How can a small helical protein hold a greasy patch that is surrounded by charges? The target here, a STAS/SEC14 domain-containing protein from Aequorivita, poses that problem. It offers Met, Phe and Leu side chains to cover, among Lys, Glu and Asp residues that need water or a polar partner. All structures and outcomes below are computed rather than measured, so the predicted effects on binding may be mistaken.

Target sequence: MEPNNIKLSFGTARIYGNIVEIIIDEGTVFHQGSLKELFNLFDTHFPDENFGYISNRLNDYSIDLSPALYQSFHKNLTAVAALCYSEISYKNAMFEKAFYKHKPFDAFKDYDQAIKWIKTYL

Starting binder, an 87-residue minibinder: SLEEIKRELQRKARKLAKMAKNKAPVSDIEKEATKFYEYAKNSGNEALYEFVKKVYKFFLKIKGDLEYFHEALLNALRSFLRFIAKQ

The predicted pose of the binder on its target:
């Protein structure tokens, strides 16, 4: 399967079967509007299908951590994996995990481990 | 008052952020983090308290990681400061 790069206002999406991978642009502040754009993407590519989400933390970005942001969820999103390339990115994801209550969320330093974990929820 | 609570929590968070940025000793940061947590807990504002509690619990989890502790805490405090500015 060849991934297509889908441009978003805050980054790039890649879709592989039932997995969407998102790379957020350097210096972005991810907020509720970003989430709305993501949900529209999900509805377009996964109508009535379960899917997993990989947050590929290749670039540095910030998240507006608010109850409203993290109480939002998508009915068919089954799990979120944060793929981290540094210890500080991993620590940031550990803090973020405390806010994500609706679906399984975990952080990984290895892509294959993230994929394997996501697939257990598909 | 909500404005009084916001101003005090912002002041405490900025003090902690400055301490983290300047790599203050963990013991000094813990004293201030405890004051930050206790003020939020006693404030009566549930949303602000819940966020501060997550920052405080995160601090307790990472305070033994001397290499990354200051930067990770600073990032969490910056997230709180963005949140409270919108309240």
């Amino acid at each position: 399967m060849e991934p297509n790069n889908i441009k978003l206002s805050f980054g790039t999406a890649r879709i592989y079967g039932n997995i969407v991978e998102i790379i957020i642009d350097e210096g972005t502040v991810f907020h509720q509007g970003s989430l709305k754009e993501l949900f529209n993407l999900f509805d377009t590519h996964f109508p009535d299908e379960n899917f997993g989400y990989i947050s590929n933390r290749l670039n540095d970005y910030s998240i507006d951590l608010s109850p409203a942001l993290y109480q939002s969820f998508h009915k068919n999103l089954t799990a979120v994996a944060a793929l981290c390339y540094s210890e500080i990115s991993y620590k940031n994801a550990m803090f973020e995990k405390a806010f994500y209550k609706h679906k399984p969320f975990d952080a990984f330093k290895d892509y294959d481990q993230a994929i394997k974990w996501i697939k257990t929820y598909l | 008052s909500l404005e009084e609570i916001k101003r005090e929590l912002q002041r405490k968070a900025r003090k902690l952020a400055k301490m983290a940025k300047n790599k203050a000793p963990v013991s000094d940061i813990e004293k201030e983090a405890t004051k930050f947590y206790e003020y939020a807990k006693n404030s009566g504002n549930e949303a602000l308290y819940e966020f501060v509690k997550k920052v405080y619990k995160f601090f307790l989890k990472i305070k033994g990681d001397l290499e990354y502790f200051h930067e990770a805490l600073l990032n969490a405090l910056r997230s709180f400061l963005r949140f409270i500015a919108k309240q």

The binder uses helices 3 and 4 and the loop between them. Its Phe51, Val55, Phe58 and Ala76 meet a nonpolar surface that includes target Leu65, Met94, Phe95 and Phe99, while its Asp65 and Lys86 form salt bridges with target Lys91 and Asp64. Mutations are always in the binder. Each variant is compared with the parent sequence, meaning the best design so far.

## Variant 1: position 75

Is p.Asn75Tyr expected to keep, gain or lose binding to the target?

Prediction: Likely to keep it, and the parent sequence stays.

On helix 4, Asn75 touches and hydrogen-bonds to target Asn92. The longer Tyr rests against target Asn92 and Phe95 and hydrogen-bonds to Glu96 instead. Meanwhile, binder Phe58 loses target Lys91 and Met94, and binder Lys61 loses Met94. Gains on one helix may be cancelled by losses on the other.

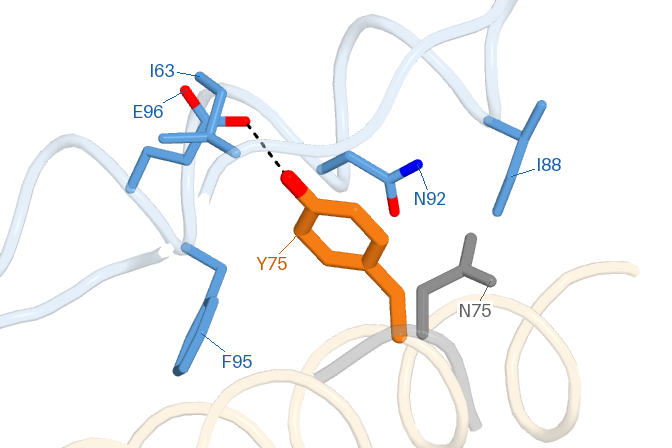
The p.Asn75Tyr site near target Asn92, Phe95 and Glu96, with the old side chain gray, the new one orange and target residues blue. Here and below, any dashes link polar atoms that lie close in one sampled model; the discussion ignores those that don't recur across predictions.

## Variant 2: position 54

How does p.Lys54Tyr look for binding?

Prediction: Very poor; binding deteriorates sharply.

Lys54, on helix 3, lies against target Ala98 and Phe99, close to the like charge of target Lys101. Tyr removes that repulsion, yet no reliable bound arrangement emerges. A rigid ring may not fit where a flexible chain does.

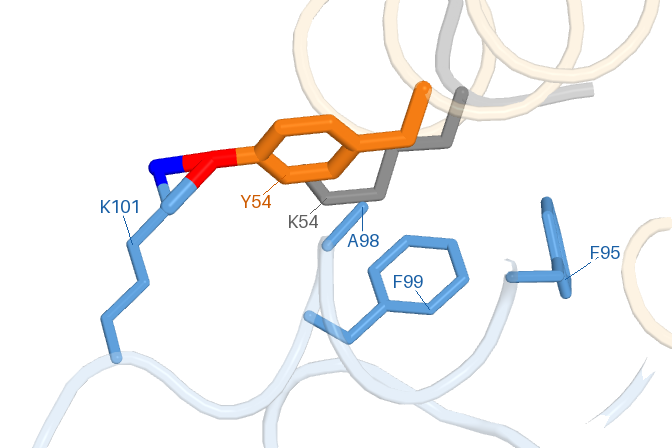
The p.Lys54Tyr mutation beside target Ala98, Phe99 and Lys101.

## Variant 3: positions 54, 68 and 71

Do p.Lys54Asn, p.Tyr68Leu and p.Glu71Ala together leave binding better or worse than that of the parent sequence?

Prediction: Worse.

Asn54 still touches target Ala98 and Phe99. In the loop, Leu68 keeps target Glu87 but trades Ile88 for Lys91, and on helix 4, Ala71 only grazes the Ile88 that Glu covered. Binder Glu50 gains a salt bridge to target Lys101, but binder Phe58 and Lys61 lose target Met94, and binder Ile62 loses Lys91. Thinner packing may explain the decline, though no single mutation can be blamed.

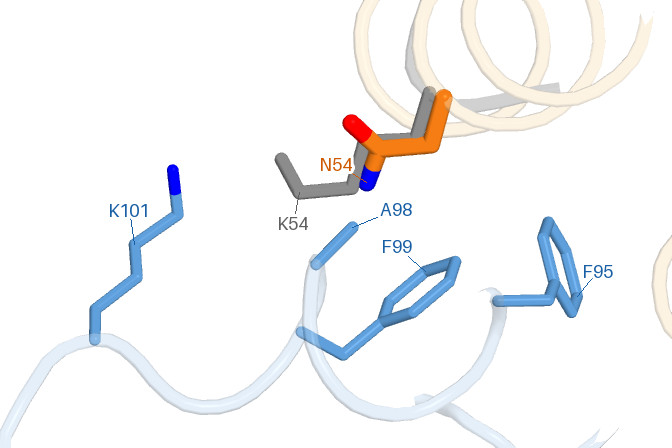
The p.Lys54Asn mutation with target Ala98, Phe99 and Lys101.

## Variant 4: positions 51, 65 and 75

Do p.Phe51Ile, p.Asp65Leu and p.Asn75Gln bring about stronger binding?

Prediction: No, binding weakens greatly.

In the parent sequence, Phe51 on helix 3 covers target Leu65 and Phe99, loop residue Asp65 pairs with target Lys91, and Asn75 hydrogen-bonds to target Asn92. The variant has no dependable placement, so its contacts are unknown. Ile offers less surface than Phe, and Leu cannot form a salt bridge, but these possible costs cannot be separated from the effect of Gln75.

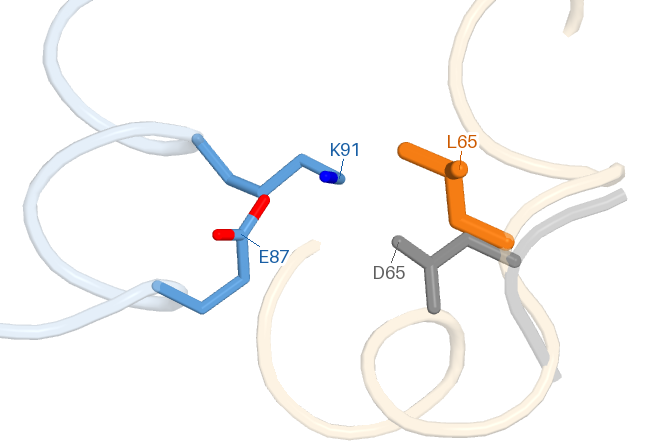
The p.Asp65Leu mutation near target Glu87 and Lys91, with the variant laid onto the earlier design's pose.

## Variant 5: position 76

Should we expect p.Ala76Pro to keep, gain or lose binding?

Prediction: Likely to gain binding, so this becomes the parent sequence.

Like Ala, Pro76 sits against target Phe95, while neighbouring binder Asn75 loses its hydrogen bond to target Asn92. These contacts do not explain the gain. Proline lacks a backbone NH and often bends a helix, so it may adjust how helix 4 meets the target.

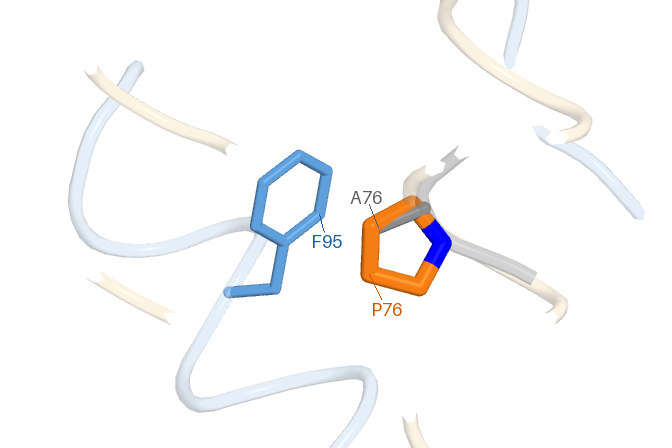
The p.Ala76Pro mutation beside target Phe95.

## Variant 6: position 71

How does binding look with p.Glu71Trp?

Prediction: Very poor, with a steep decline.

Glu71 lies against target Ile88. A large nonpolar ring might seem a natural partner for Ile, but the complex cannot be modelled with confidence. Trp may be too bulky for this spot.

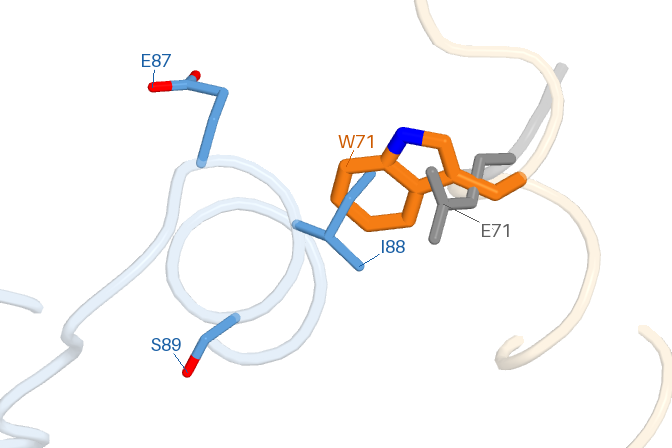
The p.Glu71Trp mutation near target Glu87, Ile88 and Ser89, with the variant laid onto the earlier design's pose.

## Variant 7: position 71

Is binding better or worse with p.Glu71Asp?

Prediction: Worse.

Asp keeps both the charge and the contact with target Ile88, so the contacts alone give no reason. It is one methylene shorter than Glu and less comfortable in a helix. Taken with Trp, this suggests that the position is sensitive to size and shape.

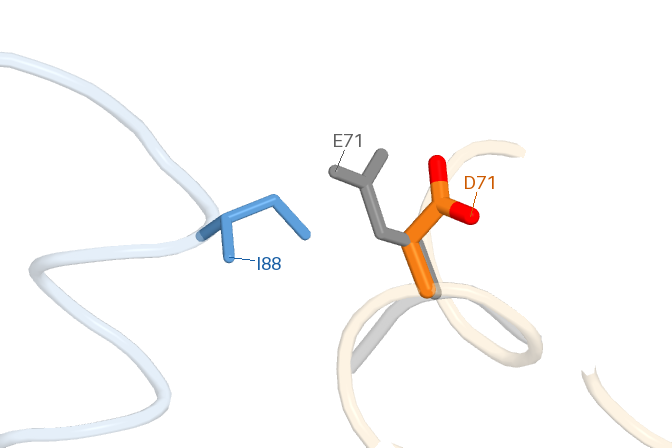
The p.Glu71Asp mutation beside target Ile88.

## Variant 8: position 55

Does p.Val55Ala give stronger binding than the parent sequence?

Prediction: No; binding roughly matches it, and Val stays.

Both side chains reach target Phe95 from helix 3. Ala has less nonpolar surface but favors a helix more than Val does, and those effects may balance.

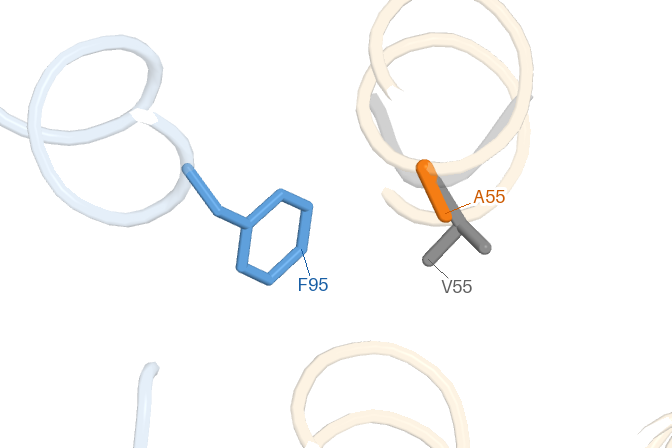
The p.Val55Ala mutation beside target Phe95.

## Variant 9: position 54

Would p.Lys54Met be expected to keep, gain or lose binding?

Prediction: Likely to lose binding.

Met resembles Lys without the charge, so it avoids repelling target Lys101. It keeps target Phe99 but loses Ala98. A long chain with a polar tip may suit this edge of the patch well enough to outweigh the nearby like charge.

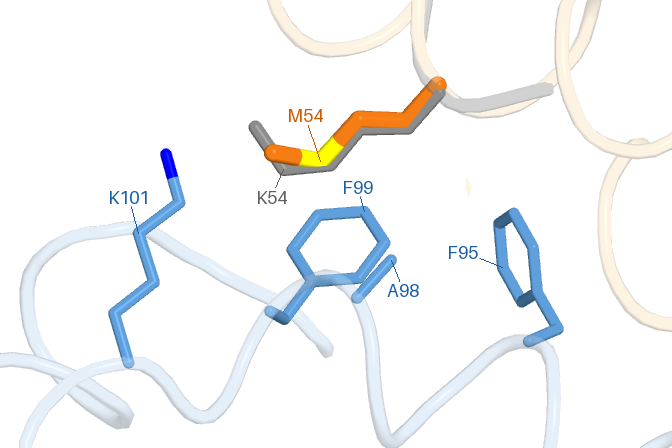
The p.Lys54Met mutation with target Ala98, Phe99 and Lys101.

## Variant 10: positions 61, 65 and 68

How do p.Lys61Arg, p.Asp65Glu and p.Tyr68Gln look as a set?

Prediction: Very poor; binding falls a long way.

Lys61 on helix 3 has no steady contact in this parent sequence, and Arg merely brushes target Met94. Glu65 keeps the salt bridge to target Lys91 but loses the packing that Asp had against it. Where Tyr68 spans target Glu87, Ile88 and Lys91, Gln reaches only Ile88. Binder Ala72 also loses Lys91. Together, the mutations seem to uncover the carbon chain of target Lys91, which a salt bridge may not make up for.

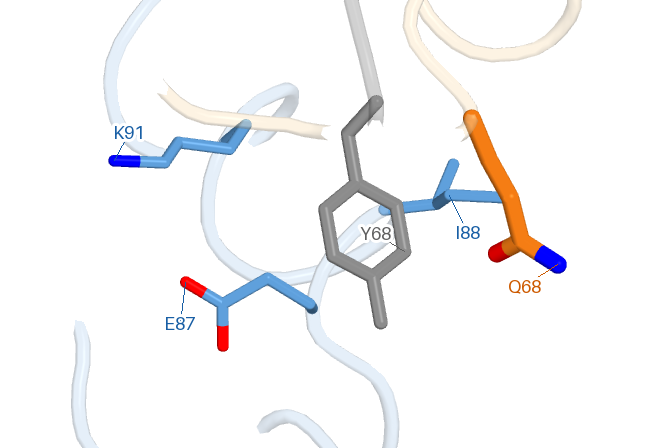
The p.Tyr68Gln mutation near target Glu87, Ile88 and Lys91.

## Variant 11: positions 54, 68 and 86

Do p.Lys54Phe, p.Tyr68Phe and p.Lys86Glu leave the binder better or worse at binding?

Prediction: Far worse.

No trustworthy bound structure results. Phe54 again puts a ring where Lys meets target Ala98 and Phe99, and Phe68 removes a hydroxyl near target Glu87 and Lys91. On helix 4, Glu86 replaces the salt-bridge partner of target Asp64 with a like charge. Any of these could contribute.

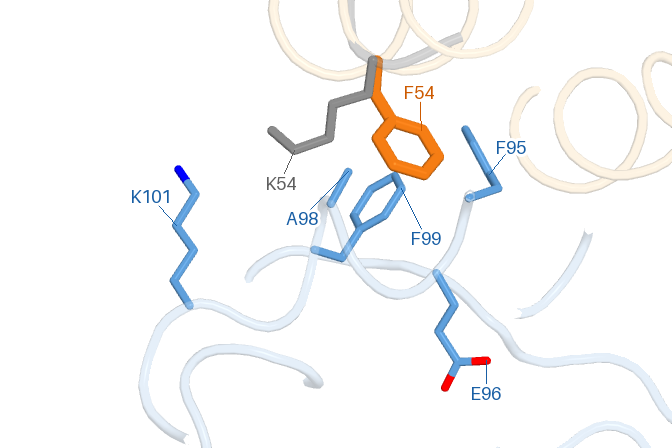
The p.Lys54Phe mutation near target Ala98, Phe99 and Lys101, with the variant laid onto the earlier design's pose.

## Variant 12: positions 17, 54 and 58

Does combining p.Ala17Ile, p.Lys54Ala and p.Phe58Met strengthen binding?

Prediction: No, binding weakens.

Position 17, on helix 1, has no steady target contact before or after. Met58 retains the contacts of Phe with target Lys91 and Phe95, while Ala54 keeps target Phe99 but loses Ala98. That echoes p.Lys54Met, although the other mutations may share the blame.

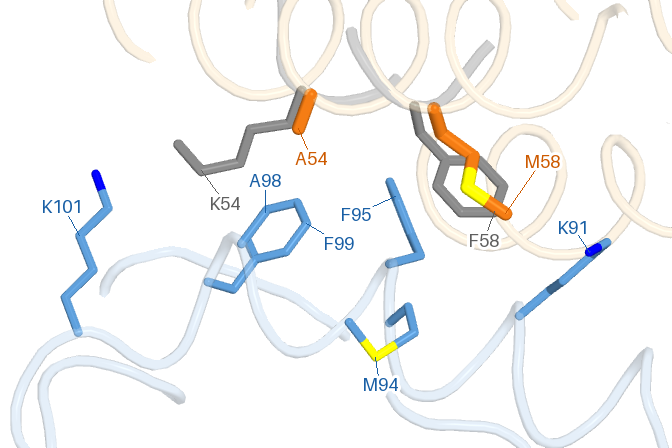
The p.Lys54Ala and p.Phe58Met mutations with target Lys91, Met94, Phe95, Ala98, Phe99 and Lys101.

## Variant 13: position 75

With Pro76 in the parent sequence, is p.Asn75Tyr expected to keep, gain or lose binding?

Prediction: Likely to gain binding, and Tyr75 is carried forward.

Here Asn75 only touches target Asn92, with no hydrogen bond to give up. Tyr packs against target Leu65, Asn92, Phe95 and Glu96 and hydrogen-bonds to Glu96, with no losses elsewhere. Its ring suits the nonpolar patch and its hydroxyl the polar border. The same mutation makes little difference alongside Ala76, so its predicted value appears to depend on Pro76.

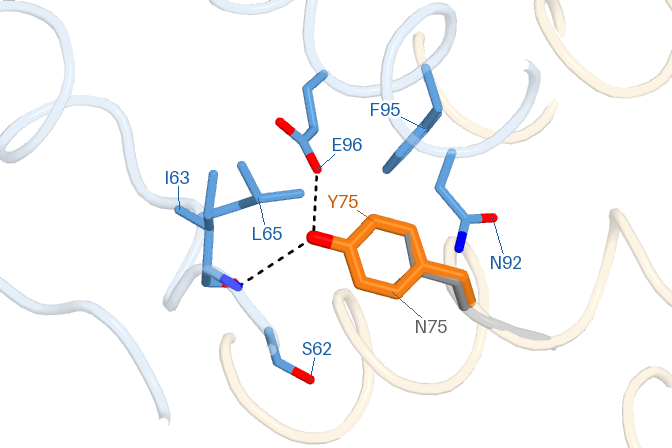
The p.Asn75Tyr mutation among target Leu65, Asn92, Phe95 and Glu96.

## Variant 14: position 21

How does p.Lys21Glu look for binding?

Prediction: Unremarkable, with binding about unchanged, so Lys stays.

Neither residue makes steady contact with the target from this position on helix 1, which probably explains why reversing the charge matters so little.

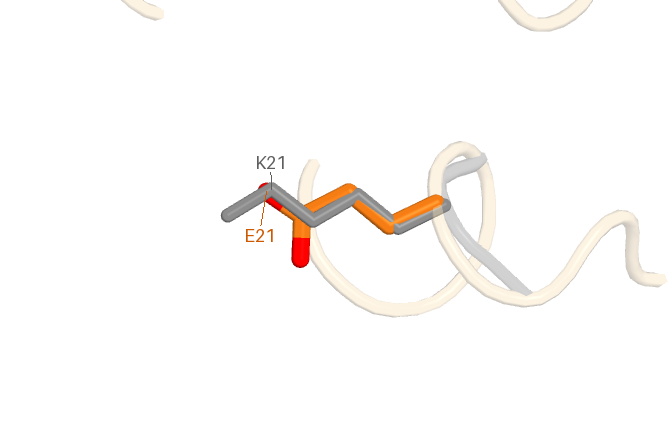
The p.Lys21Glu mutation, with no target residue close enough to be drawn.

## Variant 15: position 48

Does p.Leu48Phe leave binding better or worse?

Prediction: Neither; binding looks about equal, and Leu stays.

Position 48 is on helix 3, but neither Leu nor Phe steadily touches the target. Binder Arg82 picks up a contact with target Val29, apparently too minor to matter.

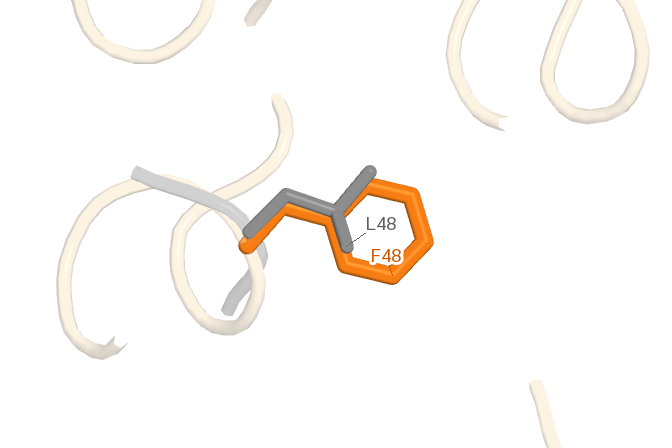
The p.Leu48Phe mutation, with no target residue near enough to be shown.

## Variant 16: positions 33, 35 and 53

Do p.Ala33Met, p.Lys35Ala and p.Lys53Glu bring about stronger binding?

Prediction: Yes, stronger binding results, and all three are kept.

Positions 33 and 35 on helix 2 and position 53 on helix 3 have no steady target contact before or after. However, binder Glu50 now touches target Pro67 and forms a salt bridge with Lys101, and binder Phe51 reaches target Ser66. The effect seems indirect, perhaps through helix packing or reduced positive charge, and cannot be assigned to one mutation.

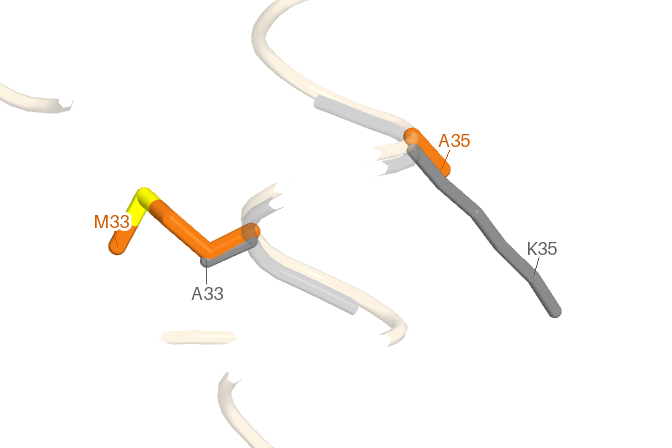
The p.Ala33Met and p.Lys35Ala mutations, with no target residue close enough to be drawn.

## The resulting design

Variant 16 is the best overall. It carries p.Ala33Met, p.Lys35Ala, p.Lys53Glu, p.Asn75Tyr and p.Ala76Pro, and is predicted to bind far better than the starting design, through a confidently modelled interface.

Final sequence: SLEEIKRELQRKARKLAKMAKNKAPVSDIEKEMTAFYEYAKNSGNEALYEFVEKVYKFFLKIKGDLEYFHEALLYPLRSFLRFIAKQ

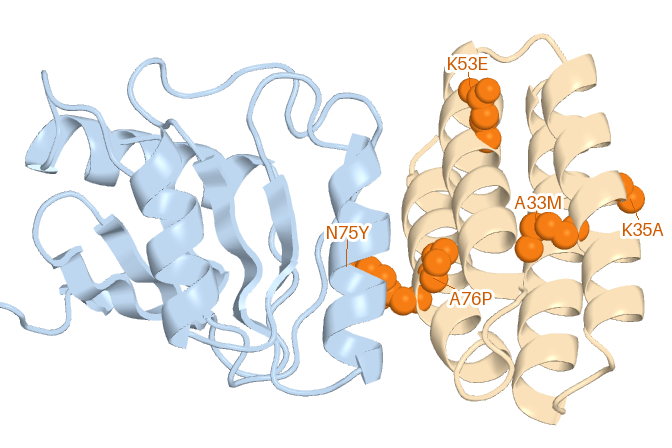
The whole final complex, with the target pale blue, the binder pale orange and side chains that differ from the start as orange spheres.

## What this target wants from a binder

The predictions favor nonpolar cover for target Leu65, Met94, Phe95 and Phe99, supplied by binder Phe51, Phe58, Pro76 and a small residue, Val or Ala, at 55. Binder Phe83 extends that cover to target Ser66 and Pro67. Alongside Pro76, they favor Tyr75, which packs on target Phe95 and in the final model hydrogen-bonds to target Glu96 and the backbone of Ile63.

At the border, they favor side chains that combine packing with polarity. Binder Lys54 lies along target Ala98 and Phe99 and, in the final model, hydrogen-bonds to the Ala98 backbone. Binder Tyr68 and Glu71 cover target Ile88, and binder Asp65, Tyr68 and Ala72 surround target Lys91. Salt bridges join binder Glu50, Asp65 and Lys86 to target Lys101, Lys91 and Asp64, respectively, though none is tested in isolation.

The predictions argue against replacing Lys54, especially with an aromatic residue, and against Trp or Asp at 71. With less certainty, because those mutations come in groups, they also discourage giving up Tyr68, loosening the packing around target Lys91 or placing an acid opposite target Asp64.